# Shaping a minibinder for ribosomal protein L21

The target is Mycoplasma ribosomal protein L21, a component of the large, 50S subunit of the ribosome. The site spans several beta strands, their neighbouring loops and a short stretch of helix, mixing hydrophobic side chains with charged groups and accessible backbone.

Target sequence: MSKKEASTPNLCFEIKNKQYLCKVGDQLISDFFSDSKEGDELAFQNVLLWEDKVGNPYIPKLEVKCKVVKHIKNKKLHIIHIISQKRHRKRMGFRAKHTLLEVSEVKKLS

The binder has 65 residues, arranged as two helices joined by a loop.

Starting sequence: SEEEIARLRKILAIVKEILQAIENGEEGYVDPAKQIRRARNYIKLLEKKLKKLEEEVAKEKEKNQ

At the outset, its first helix lies against target Leu21, Leu49 and Val54, its loop meets target Lys18 and Ile29, and its second helix reaches target Pro9 and Asp26. Each round makes replacements in the running best binder and is judged against it. Every structure and outcome here comes from prediction rather than measurement.

## 1. Arg7Met/Arg38Lys

Does Arg7Met/Arg38Lys improve predicted binding, or is it a liability? It's a liability, so the starting design remains the running best.

Binder Arg7, in the first helix, hydrogen-bonds to the backbone of target Asp52. Binder Arg38, in the second, rests on target Pro9 and forms a salt bridge with Asp26. The variant cannot be placed reliably on the target. Methionine's side chain cannot donate a hydrogen bond and lysine has a shorter reach, so either could contribute.

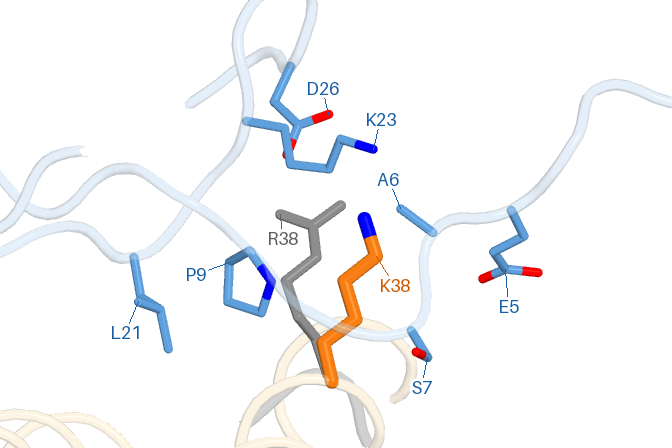
Arg38Lys, with the old side chain in gray, the new one in orange, and target residues including Pro9 and Asp26 in blue. The close-ups each come from a single predicted structure, whose polar contacts are dashed; the text counts only contacts that most of the models share.

## 2. Arg7Tyr/Lys10Val/Ile14Met

Is predicted binding enhanced by Arg7Tyr/Lys10Val/Ile14Met? No, it is diminished.

All three sit in the binder's first helix. Besides Arg7, the binder gives up Lys10, which lies against target Val54 and bonds to the Gly55 backbone, and Ile14, which grazes target Cys12, Leu48 and Val54. No convincing bound arrangement emerges, perhaps because the long, flexible hydrogen-bond donors are gone.

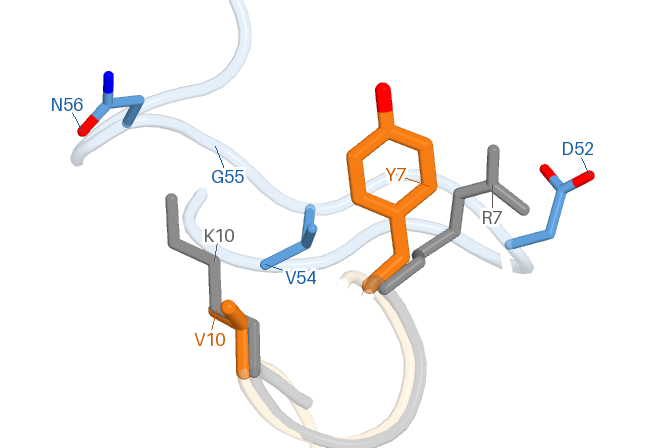
Arg7Tyr/Lys10Val laid onto the earlier design's pose, beside target Asp52, Val54 and Gly55.

## 3. Arg7Tyr/Lys10Asn/Arg38Gln

Does Arg7Tyr/Lys10Asn/Arg38Gln help, hurt, or make no difference? It is predicted to hurt.

The binder residues that bond to target Asp52, Gly55 and Asp26 all lose their positive charge, and the binder's position becomes uncertain. The new side chains can still form hydrogen bonds, which suggests that polarity alone is not enough.

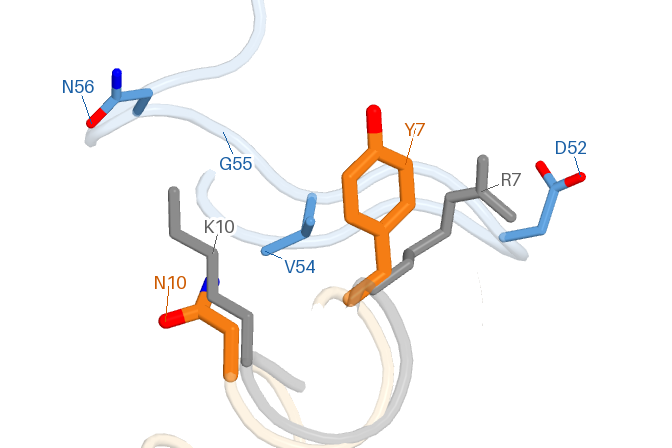
Arg7Tyr/Lys10Asn overlaid on the earlier design's pose, near target Asp52, Val54 and Gly55.

## 4. Lys10Arg/Ile11Met/Val30Pro

Does Lys10Arg/Ile11Met/Val30Pro improve binding, or is it a liability? It greatly improves predicted binding, and all three replacements enter the running best.

Binder Arg10 still leans on target Val54, although lysine's bond to Gly55 is absent in this model. Binder Met11 covers target Leu49 and Val54 as isoleucine did. In the binder's loop, Pro30 keeps valine's contact with target Ile29 and adds Gln27. Proline may stiffen the loop while flexible methionine settles into the hydrophobic patch, but the credit belongs to the set.

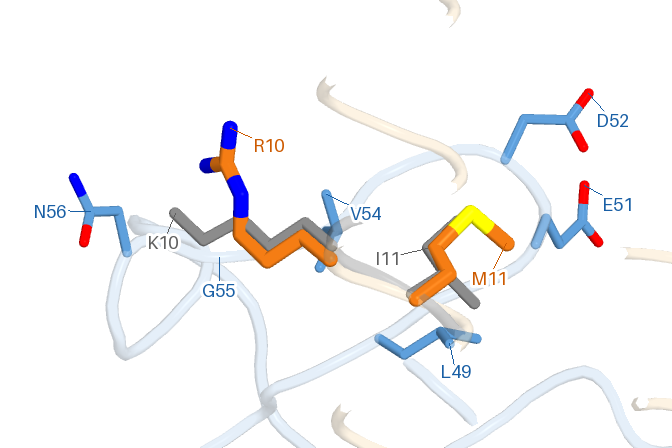
Lys10Arg/Ile11Met beside target Leu49, Val54 and Gly55.

## 5. Arg10Pro/Lys49Ile

Is binding enhanced by Arg10Pro/Lys49Ile? No, it is predicted to fall sharply.

Binder Arg10 sits against target Val54, while binder Lys49, in the second helix, has no lasting target contact. The variant finds no dependable docking position. Proline is the likelier culprit, since it lacks the backbone hydrogen-bond donor needed inside a helix.

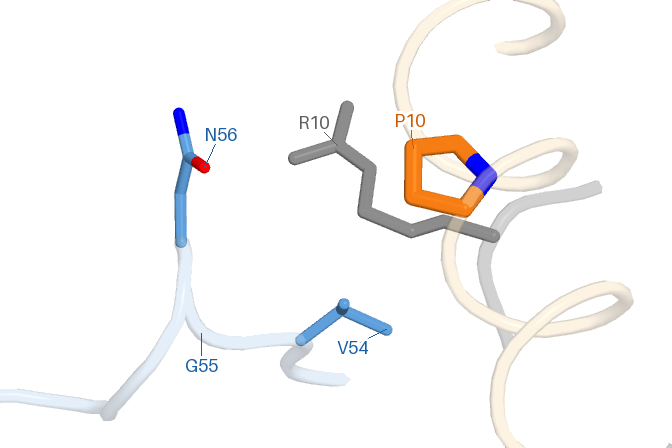
Arg10Pro with target Val54, Gly55 and Asn56.

## 6. Arg10Trp/Met11Glu

How does Arg10Trp/Met11Glu rate: helpful, harmful or neutral? Harmful, by the prediction.

Binder Trp10 keeps the contact with target Val54 and bonds to the Gly55 backbone, and binder Glu11 still meets target Leu49 and Val54. However, binder Arg7 loses its hold on target Asp52 and Val54. That loss may matter, as may the cost of pressing a charged carboxylate against a hydrophobic surface.

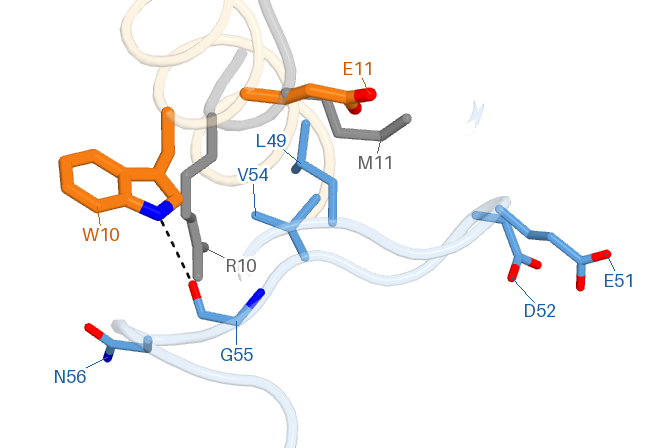
Arg10Trp/Met11Glu near target Leu49, Asp52, Val54 and Gly55.

## 7. Arg7Tyr/Glu27Trp/Lys49Tyr

Is Arg7Tyr/Glu27Trp/Lys49Tyr an improvement or a liability? It's a severe predicted liability.

Binder Arg7 engages target Asp52 and Val54, and the loop's Glu27 hydrogen-bonds to target His98 and, through backbone, Lys18. Binder Lys49 has no regular partner. With aromatics at all three positions, no trustworthy complex forms in the model. Every Arg7 replacement so far has ended this way, though always alongside other changes.

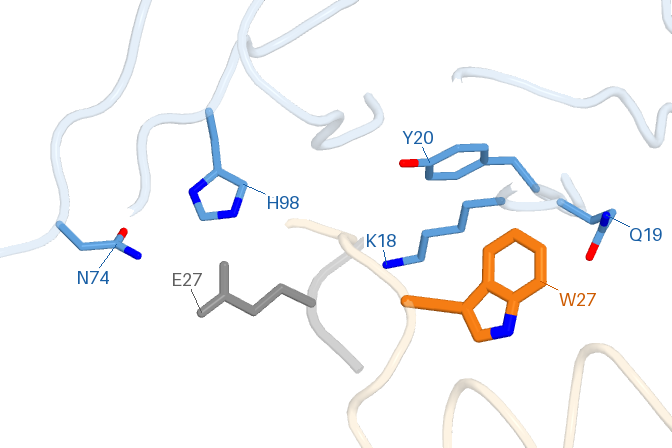
Glu27Trp laid onto the earlier design's pose, near target Lys18, Tyr20 and His98.

## 8. Ile14Thr/Gly28Leu/Arg38Lys

Is modelled binding enhanced by Ile14Thr/Gly28Leu/Arg38Lys? No, it is greatly diminished.

Binder Ile14 nestles against target Cys12 and Leu48, which the smaller, polar threonine only brushes. Binder Leu28 retains glycine's backbone bond with target Ile29 and adds packing against Ile29 and His98. Binder Lys38 preserves the salt bridge, and binder Tyr42 gains target Leu21. Poorer packing at position 14 or strain from losing the loop's glycine may outweigh these additions.

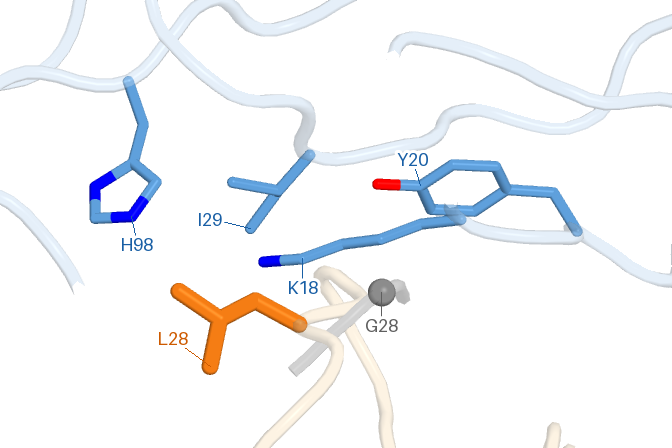
Gly28Leu with target Lys18, Tyr20, Ile29 and His98.

## 9. Ile18Val/Glu27Ile

Does Ile18Val/Glu27Ile help, hurt, or leave things level? It helps predicted binding, and both replacements join the running best.

In the binder's first helix, Val18 touches target Gln19 and Leu21 just as isoleucine did. Binder Ile27 trades glutamate's hydrogen bonds for packing against target Lys18 and Tyr20, while binder Glu26 makes a backbone bond to that lysine. A hydrophobic side chain plausibly suits lysine's carbon stem and tyrosine's ring, although neither replacement is tested alone.

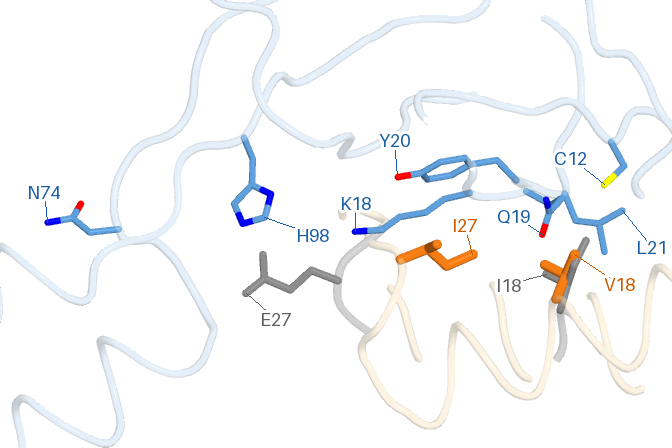
Ile18Val/Glu27Ile among target Lys18, Gln19, Tyr20 and Leu21.

## 10. Arg10Lys/Pro30Val

Does Arg10Lys/Pro30Val improve predicted binding, or is it a liability? It's a major liability.

In the running best, Arg10 lies along target Val54 and Asn56 and bonds to the Gly55 backbone. Lysine keeps those partners, now hydrogen-bonding to Asn56. Binder Val30 only skims target Gln27 and Ile29, where proline sat snugly, and binder Ile14 loses target Leu48. Since this undoes part of round 4, Met11 alone seems unlikely to explain that gain.

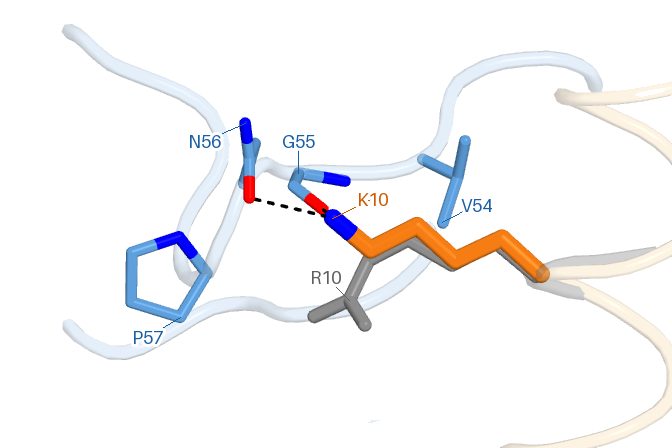
Arg10Lys beside target Val54, Gly55 and Asn56.

## 11. Arg10Val/Gly28Met/Pro30Leu

Is binding enhanced by Arg10Val/Gly28Met/Pro30Leu? No, it is expected to be much weaker.

Of arginine's target partners, binder Val10 retains only Val54. Binder Met28 rests on target Ile29 and His98 but loses the backbone bond to Ile29, and binder Leu30 exchanges target Gln27 for Leu100. Binder Ile27 and Tyr29 also lose their packing against target Lys18 and Tyr20, respectively, suggesting that the bulkier loop sits differently.

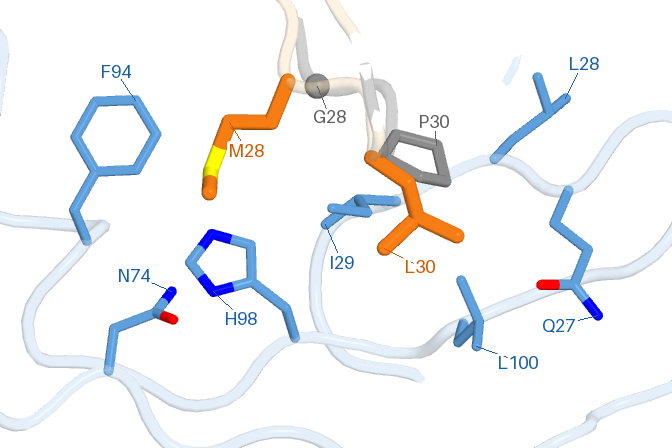
Gly28Met/Pro30Leu near target Gln27, Ile29, His98 and Leu100.

## 12. Glu17Asn/Lys44Arg

Is Glu17Asn/Lys44Arg helpful, harmful or neutral? It is neutral in the prediction, and the running best stays.

Neither Glu17 in the binder's first helix nor Lys44 in its second touches the target consistently. Afterwards, Asn17 just grazes target Gln19 and binder Arg44 remains unengaged, which probably explains why so little changes.

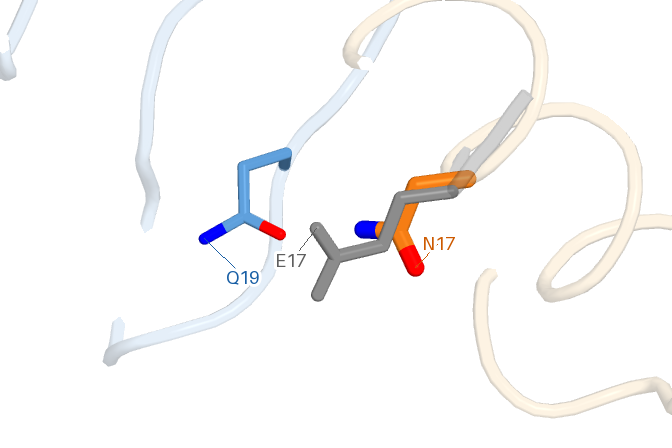
Glu17Asn beside target Gln19.

## 13. Pro30Asp/Tyr42Phe

Does Pro30Asp/Tyr42Phe improve binding, or is it a liability? It's a large liability for computed binding.

Binder Asp30 makes only glancing contact with proline's target partners, Gln27 and Ile29. In the binder's second helix, Phe42 covers target Thr8 and Pro9 as tyrosine did. This points toward the loss of proline's rigid, nonpolar ring, though tyrosine's missing hydroxyl could also matter.

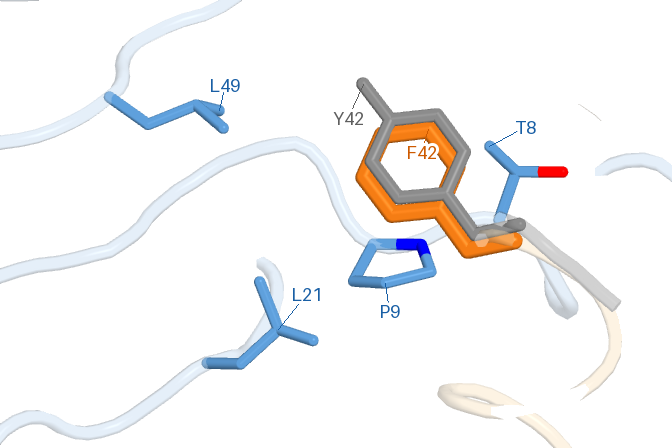
Tyr42Phe with target Thr8, Pro9, Leu21 and Leu49.

## 14. Pro30Tyr/Tyr42Val

Is predicted binding enhanced by Pro30Tyr/Tyr42Val? No, it is diminished.

Binder Tyr30 lies against target Gln27 and gains a backbone bond with it, but leaves Ile29. Binder Val42 gives up target Thr8 and Pro9, scarcely reaching Asn10, and binder Val15 loses target Leu21. New links join binder Gln35 to target Asp26 and binder Arg38 to target Glu5, though that arginine also nears the target's like-charged Lys23. The polar gains apparently cannot repay the lost packing.

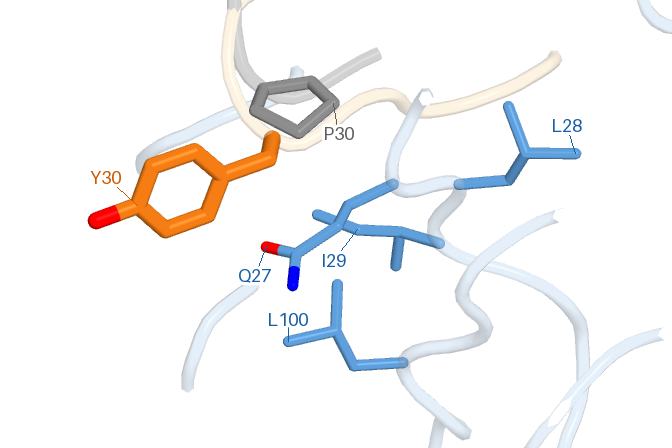
Pro30Tyr near target Gln27, Leu28, Ile29 and Leu100.

## 15. Ile14Trp/Ile27Phe/Arg38Leu

Does Ile14Trp/Ile27Phe/Arg38Leu help, hurt, or do neither? It is predicted to hurt badly.

Binder Ile14 fits against target Cys12 and Leu48, binder Ile27 against target Lys18 and Tyr20, and binder Arg38 pairs with target Asp26. The variant's placement is too uncertain to read new contacts. The large rings may crowd the interface, and leucine cannot form a salt bridge.

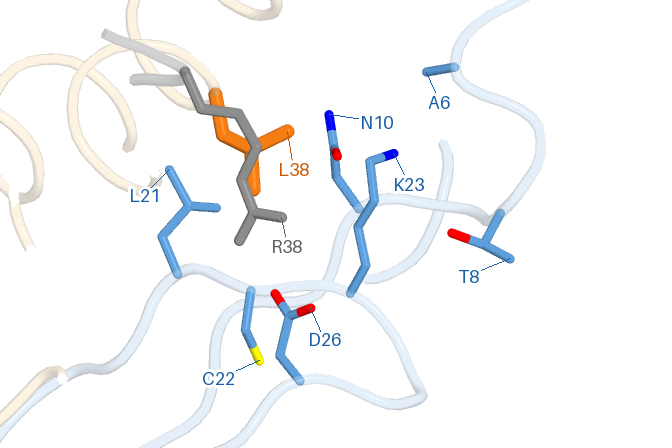
Arg38Leu near target Leu21, Lys23 and Asp26.

## 16. Val15Ile/Ile27Tyr/Tyr42Glu

Is Val15Ile/Ile27Tyr/Tyr42Glu an improvement or a liability? It's a predicted liability.

In the binder's first helix, Ile15 keeps target Leu21 and adds Leu49. Binder Tyr27 leaves target Lys18 and Tyr20 for Ile29 and His98, while binder Glu42 leaves target Thr8 and Pro9 to hydrogen-bond with Asn10. Binder Arg38 picks up target Lys23. The abandoned contacts may be worth more than the new ones.

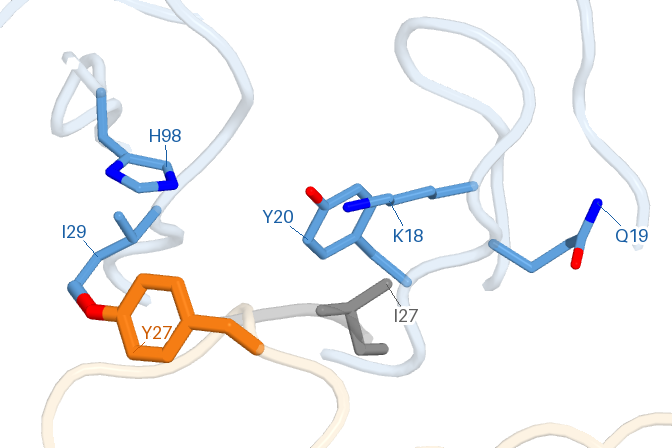
Ile27Tyr with target Lys18, Tyr20, Ile29 and His98.

## 17. Glu26Arg/Ile27Val/Gly28Ala

Is predicted binding enhanced by Glu26Arg/Ile27Val/Gly28Ala? No, it is essentially unaltered, and the running best stays.

Binder Arg26 keeps the backbone bond to target Lys18 despite the reversed charge. Binder Val27 holds target Tyr20 but lets go of Lys18, and binder Ala28 preserves the backbone bond with target Ile29 while adding some packing there. The loop seems to tolerate these side chains because its backbone pairing survives.

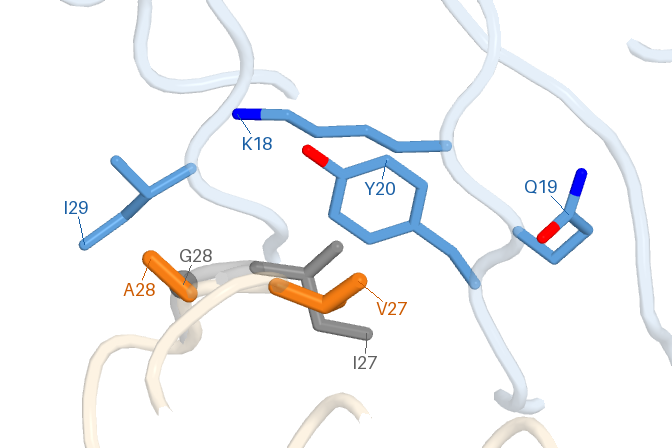
Ile27Val/Gly28Ala beside target Lys18, Tyr20 and Ile29.

## What L21 wants from a binder

The overall best is the design from round 9. It carries Lys10Arg/Ile11Met/Ile18Val/Glu27Ile/Val30Pro, has a confidently modelled interface, and is predicted to bind far better than the starting design.

Final sequence: SEEEIARLRRMLAIVKEVLQAIENGEIGYPDPAKQIRRARNYIKLLEKKLKKLEEEVAKEKEKNQ

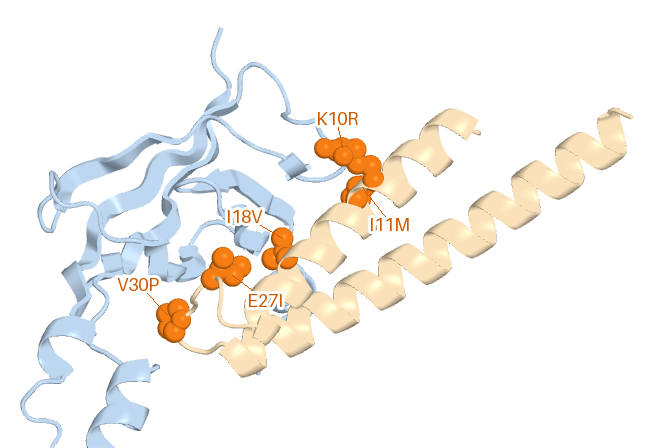
The final complex, with the target in pale blue, the binder in pale orange and side chains that differ from the start as orange spheres.

Because replacements always come in groups, preferences at single positions are inferences. In the binder's first helix, the predictions favor arginines at 7 and 10, reaching the backbone of target Asp52 and Gly55. A hydrophobic stripe follows: binder Met11, Ile14, Val15 and Val18 cover target Val54, Leu49, Leu48, Cys12 and Leu21.

In the loop, they favor a branched hydrophobic residue at 27 against target Tyr20, glycine or alanine at 28 pairing with the backbone of target Ile29, and proline at 30 against target Gln27 and Ile29. Binder Tyr29, never replaced, lies against target Tyr20 and Leu28 and bonds to the Leu21 backbone. In the second helix, they favor Arg38 opposite target Asp26 and Tyr42 over target Thr8 and Pro9. Binder positions 17, 26 and 44 appear more forgiving.

The predictions argue against removing the interface arginines, putting proline inside the first helix, placing acidic residues at 11, 30 or 42, and adding bulk at 14, 27, 28 or 30. They favor compact packing and intact backbone hydrogen bonds over extra contacts gained at their expense.